# Nanobody mutants against a Streptococcus equi DUF1700 domain-containing protein

Target, the DUF1700 domain-containing protein: MTKQDFLDKLKQQINHLPQKDYQEIIDHFTEYFDEAGPDHEQAILKELGNPEDIAKELLKALDLPEKNRRR

Starting nanobody, numbered sequentially along the chain: QVQLVESGGGLVQAGGSLRLSCTASGRTSGIFYMAWFRQAPGKEREFLATVRWRSGRTYYMDSVKGRFTISRDKGKNTVYLQMDSLKPEDTAVYYCTALELDPGIERYWGQGTQVTVSS

The predicted pose of the binder on its target:
Amino acid sequence: MTKQDFLDKLKQQINHLPQKDYQEIIDHFTEYFDEAGPDHEQAILKELGNPEDIAKELLKALDLPEKNRRR
Amino acid sequence: QVQLVESGGGLVQAGGSLRLSCTASGRTSGIFYMAWFRQAPGKEREFLATVRWRSGRTYYMDSVKGRFTISRDKGKNTVYLQMDSLKPEDTAVYYCTALELDPGIERYWGQGTQVTVSS
């Protein structure tokens, strides 16, 4: 798996979000890879794991303020 | 790992103001947003406001919109909550939280700071 493969799969999982949320998430991971540089790409991909699992956890975490608000 | 320390709580009269601070330390490069919650005695913890760390975009609960302002200083790894027009109902322990997205998704909480608003 490459950086681009990871980002492409992540985009597919979150493309239903409002554009600003979508872009902030993609920018976050893009900067994570860019700051580490190409020599660390495979280590980052191994640490992050499956982009679909990341998306599930992220969507749960982003709901926290709304869930708490509704209580 | 990220550690969060709140400060700025205290006793204030109704109508007064306080500014809370929360400083993040440790590995902070993975933080996606920071937020403020509060918990009054015998009540559930309540979300108040959040700020996206890179963009600065904010979101507020209706109950505090217009009275509370969240902001951040990335250089100091600090998020602020400016609280104006305080009411006795705002009396609570105020908690800072951060959501980290890398290297893995993790949420961190501060120890809390007490805010007491007297009439």

All structures and outcomes here came from prediction, and no affinity was measured.

Mutant 1 introduced Ser55Asn in CDR2 and Ile105Val and Arg107Glu in CDR3. Ser55 had hydrogen-bonded to target Glu24, Ile105 had packed against target Ile54, Glu57 and Leu58, and Arg107 had met target Leu64 and the Ala61 backbone. Computed binding went up sharply, making this the current lead. Asn55 kept the hydrogen bond, Val105 touched only Glu57, and Glu107 formed a salt bridge with target Lys67, which nanobody Tyr33 and Phe37 also reached. Placing an acid near that lysine plausibly helped, although no mutation was tested alone.

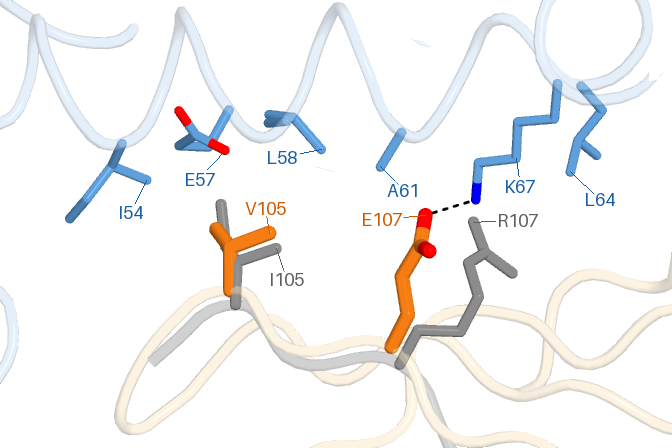
Ile105Val and Arg107Glu near target Glu57, Leu58 and Lys67, with old side chains gray, new ones orange and target residues blue. Dashes in these pictures mark polar contacts in a single prediction; a bond that most other predictions lack is treated as absent in the text.

Mutant 2 combined Arg27Phe and Gly30Asn in CDR1 with Arg57Tyr in CDR2. Arg27 and Gly30 had grazed target Tyr32 and His28, respectively, while Arg57 had lain against target Lys20 and formed salt bridges with Asp21 and Glu24. Computed binding went down. Phe27 found no stable partner and Asn30 rested on His28. Tyr57 retained only Lys20, so losing a positive charge beside two acids was a likely cost.

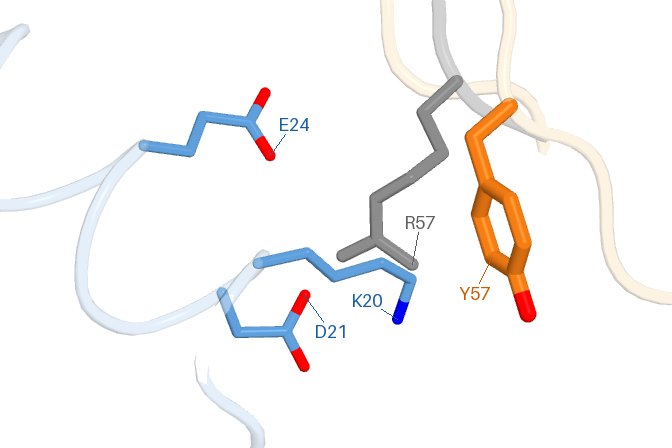
Arg57Tyr beside target Lys20, Asp21 and Glu24.

Mutant 3 carried Asp102Ser, Pro103Tyr and Glu107Gly in CDR3. Asp102 had hydrogen-bonded to target His28 and touched Tyr32, Pro103 had rested on target Glu47, and Glu107 had paired with target Lys67. Computed binding held about level, and the lead was retained. In a shifted pose, Ser102 hydrogen-bonded to Tyr32, Tyr103 stayed on Glu47, and the Lys67 bridge vanished. New contacts from nanobody Arg54 to target His28 and Glu35 may have compensated.

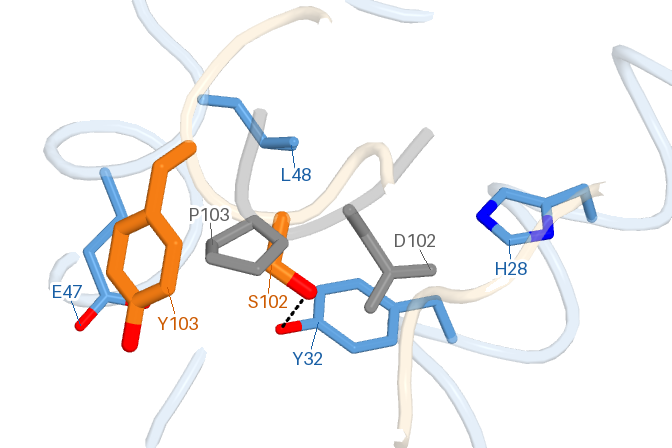
Asp102Ser and Pro103Tyr near target His28, Tyr32 and Glu47.

Mutant 4 paired Phe32Ile in CDR1 with Arg54Lys in CDR2. Phe32 had nestled among target Glu24, Ile25, His28 and Leu62, and Arg54 had bridged to target Asp27 and Glu31. Computed binding went down steeply, and no reliable pose emerged. Isoleucine lacks the broad aromatic face, and lysine keeps the charge but offers fewer hydrogen-bonding groups. Either could have been responsible.

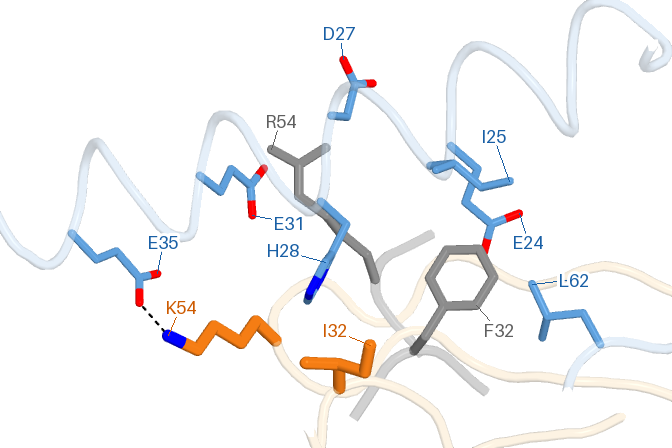
Phe32Ile and Arg54Lys with target Ile25, Asp27, His28, Glu31 and Leu62.

Mutant 5 made Asp102Thr and Glu106Thr in CDR3. Asp102 had contacted target His28 and Tyr32, while Glu106 had no lasting partner. Computed binding went up, and this became the current lead. Thr102 preserved the His28 hydrogen bond and packed against target Phe29, Tyr32 and Leu48, while Thr106 stayed unengaged. Threonine's hydroxyl and methyl probably suited this partly hydrophobic site, though shedding two negative charges near an acidic target may also have helped.

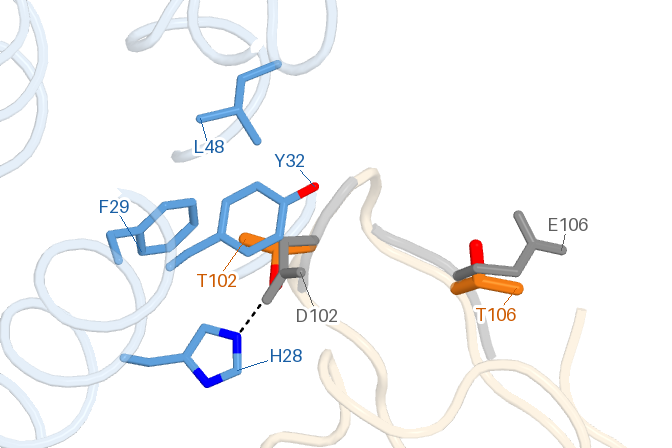
Asp102Thr and Glu106Thr with target His28, Phe29, Tyr32 and Leu48.

Mutant 6 brought together Leu101His, Thr102Ile and Pro103Tyr. Leu101 had packed on target His28 and Phe29, next to Thr102 in its new site and Pro103 on target Glu47. Computed binding went far down. The pose moved, with His101 taking over the contacts Thr102 had made, Ile102 only brushing the target and Tyr103 losing its hold. The CDR3 loop apparently could not seat these larger residues together.

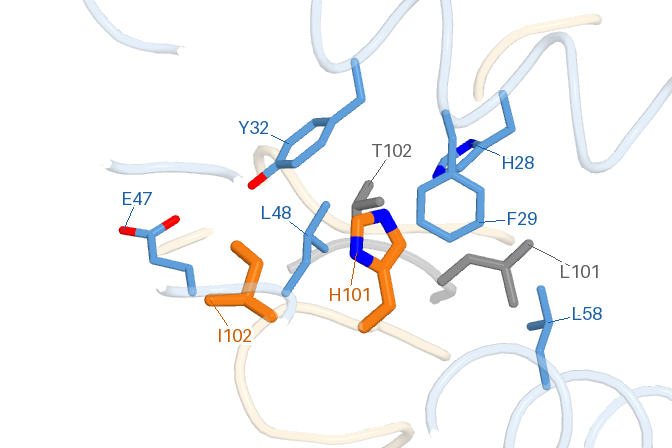
Leu101His and Thr102Ile near target His28, Phe29, Tyr32 and Leu48.

Mutant 7 tested Trp53Gln in CDR2 and Leu99Ile in CDR3. Trp53 had made no consistent contact, and Leu99 had touched target Ala61. The result was that computed binding went down. Gln53 remained unengaged and Ile99 kept Ala61, but nanobody Arg54 lost its bridge to target Asp27 and Thr102 left target Leu48. This suggested an indirect effect on loop shape.

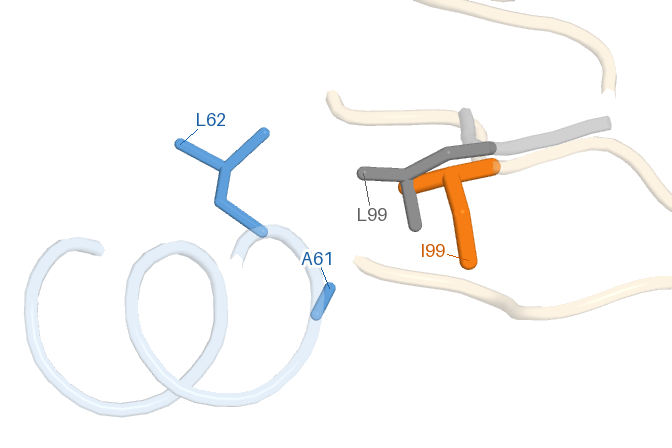
Leu99Ile beside target Ala61 and Leu62.

Mutant 8 carried Ile31Leu in CDR1 and Leu99Tyr. Ile31 had skimmed target His28, and Leu99 had sat against target Ala61. Computed binding went down substantially. Leu31 still made only slight contact, and Tyr99 added a hydrogen bond to the target Glu57 backbone, but nanobody Gly30 and Phe32 both lost His28. Either the bulky tyrosine or the altered branching at 31 may have displaced CDR1.

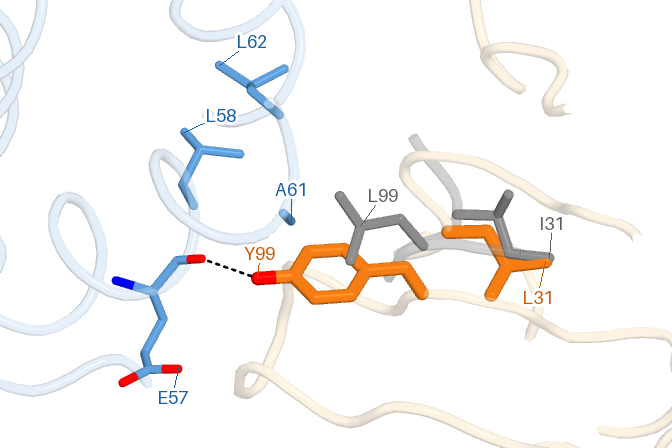
Leu99Tyr and Ile31Leu with target Glu57, Leu58, Ala61 and Leu62.

Mutant 9 joined Phe32Leu to Tyr59Leu in CDR2. Phe32 had spanned target Glu24, Ile25, His28 and Leu62, whereas Tyr59 had no regular partner. Computed binding went down by a wide margin. Leu32 reached only Glu24, and Leu59 made no stable contact. Leucine probably could not fill the space the ring had occupied.

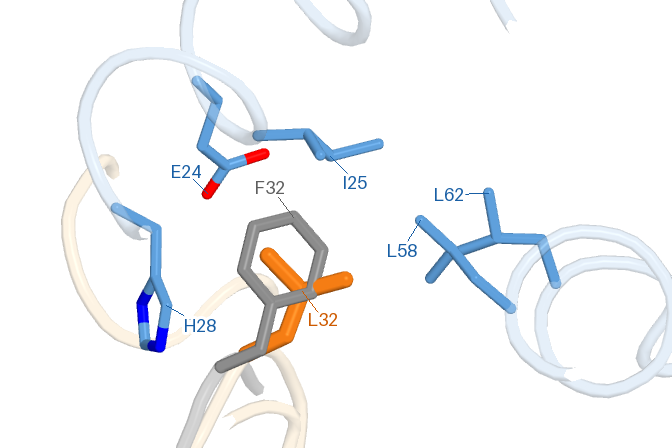
Phe32Leu among target Glu24, Ile25, His28 and Leu62.

Mutant 10 introduced Gly30Asp and Phe32Trp. The Gly30 backbone had hydrogen-bonded to target His28, which Phe32 also touched. Computed binding went down heavily, leaving no trustworthy pose. Tryptophan may have been too large, or aspartate may have strained the loop and brought negative charge toward an acidic helix.

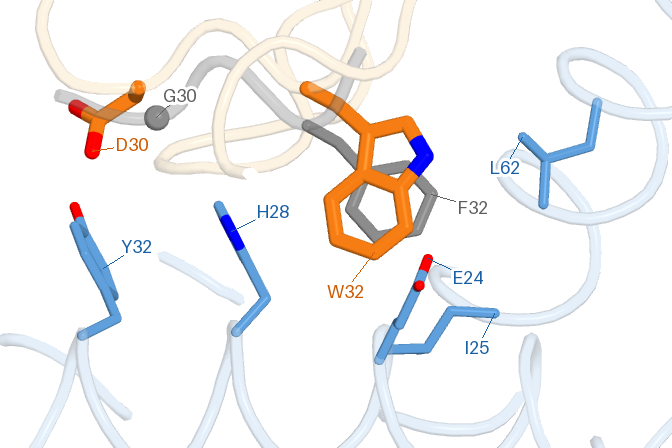
Phe32Trp and Gly30Asp near target Glu24, Ile25, His28 and Leu62.

Mutant 11 combined Arg52Tyr in CDR2 with the reversion Val105Ile. Arg52 had formed salt bridges with target Asp21 and Glu24, and Val105 had packed on target Glu57 and Leu58. Here computed binding went down. Ile105 touched the same residues, while Tyr52 hydrogen-bonded to Asp21 and leaned on Glu24. These neutral contacts were probably a poor substitute for the charge pairs.

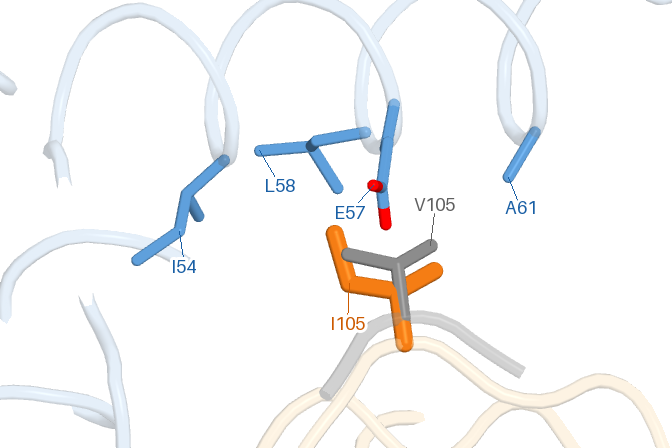
Val105Ile beside target Ile54, Glu57, Leu58 and Ala61.

Mutant 12 made Phe32Gly and Arg54Tyr. Phe32 had occupied the site around target Ile25 and Leu62, and Arg54 had paired with target Asp27 and Glu31. Computed binding went far down, and the complex could not be modelled with confidence. Removing the ring and the positive charge together likely cost two anchors.

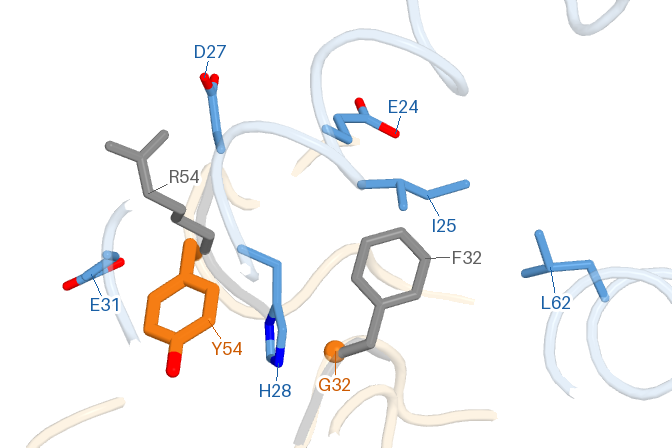
Arg54Tyr and Phe32Gly laid onto the earlier design's pose, near target Ile25, Asp27, Glu31 and Leu62.

Mutant 13 paired Arg54Glu with Thr102Leu. Arg54 had engaged target Asp27 and Glu31, while Thr102 had hydrogen-bonded to target His28 and packed on Phe29, Tyr32 and Leu48. With no dependable pose, computed binding went down drastically. Glu54 would be expected to repel both acids, and the larger Leu102 had no hydroxyl to offer His28.

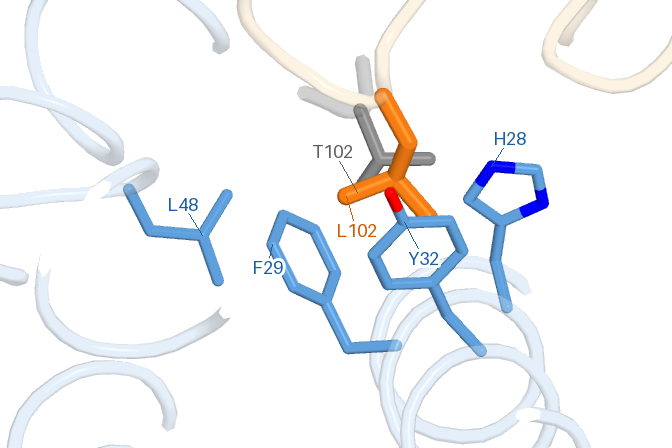
Thr102Leu with target His28, Phe29, Tyr32 and Leu48.

Mutant 14 tested Tyr59Val and Pro103Val. Tyr59 had lacked a steady contact, and Pro103 had rested on target Glu47. Computed binding went down. Val59 stayed free and Val103 kept Glu47, but the pose shifted, and nanobody Gly30 and Thr102 lost their hydrogen bonds to target His28. Proline may have helped position CDR3, although mutant 3 had tolerated its replacement in a different setting.

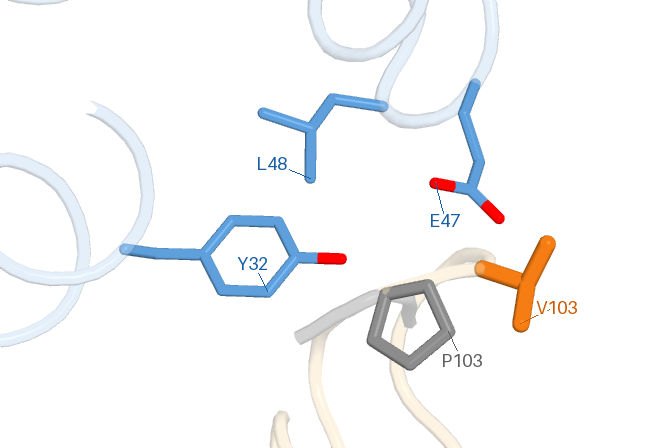
Pro103Val near target Tyr32, Glu47 and Leu48.

Mutant 15 carried Ser29Gly in CDR1 and Glu100Gln in CDR3. Ser29 had brushed target His28, and Glu100 had no persistent partner. Computed binding went up, so this took over as the current lead. Neither new residue held the target, but nanobody Tyr33 regained target Ala61 and Leu64, and Phe37 met target Lys67, while a few other contacts lapsed. Direct contacts did not explain the gain, which may have reflected a freer CDR1 or less negative charge.

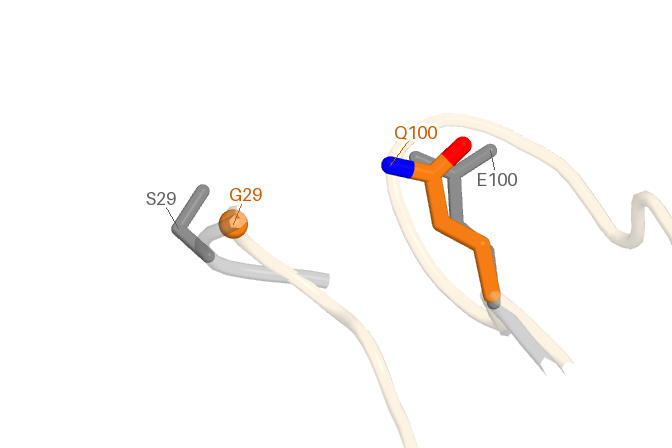
Ser29Gly and Glu100Gln, with no target residue close enough to be drawn.

Mutant 16 combined Met34Tyr in CDR1 with Leu99Ile. Met34 had not engaged the target, and Leu99 had packed on target Ala61. Computed binding went down. Tyr34 made no stable contact and Ile99 kept Ala61, but nanobody Phe37 and Glu107 both lost target Lys67. Position 34 usually points into the nanobody core, where tyrosine may have fitted badly, though Leu99Ile had also accompanied the decline in mutant 7.

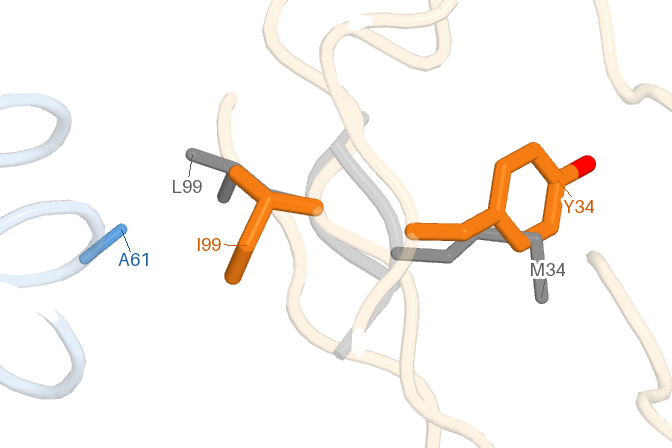
Leu99Ile and Met34Tyr, with target Ala61.

The best design overall was mutant 15, with a confidently modelled interface and computed binding far above the start. It carried Ser29Gly, Ser55Asn, Glu100Gln, Asp102Thr, Ile105Val, Glu106Thr and Arg107Glu.

Final nanobody: QVQLVESGGGLVQAGGSLRLSCTASGRTGGIFYMAWFRQAPGKEREFLATVRWRNGRTYYMDSVKGRFTISRDKGKNTVYLQMDSLKPEDTAVYYCTALQLTPGVTEYWGQGTQVTVSS

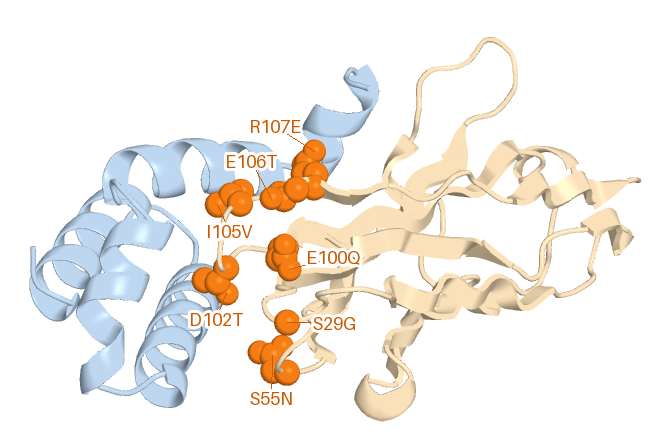
The final complex, with the target pale blue, the nanobody pale orange and side chains that differ from the start as orange spheres.

The predictions favored arginines at nanobody positions 52, 54 and 57, facing target Asp21, Glu24, Asp27 and Glu31, and phenylalanine at 32, against target Ile25, His28 and Leu62. In CDR3 they favored Leu99 on target Ala61, and Leu101 with a small, hydroxyl-bearing Thr102 around target His28 and Phe29. Nanobody Tyr33, Phe37 and Phe47 covered the target stretch from Ala61 to Asn68, where Glu107 supplied a useful but apparently replaceable partner for target Lys67. Since mutations always came in groups, these individual preferences remained inferences. The changes to avoid, by these predictions, were replacing the CDR2 arginines, resizing Phe32, putting larger hydrophobic residues at 102 and substituting Leu99.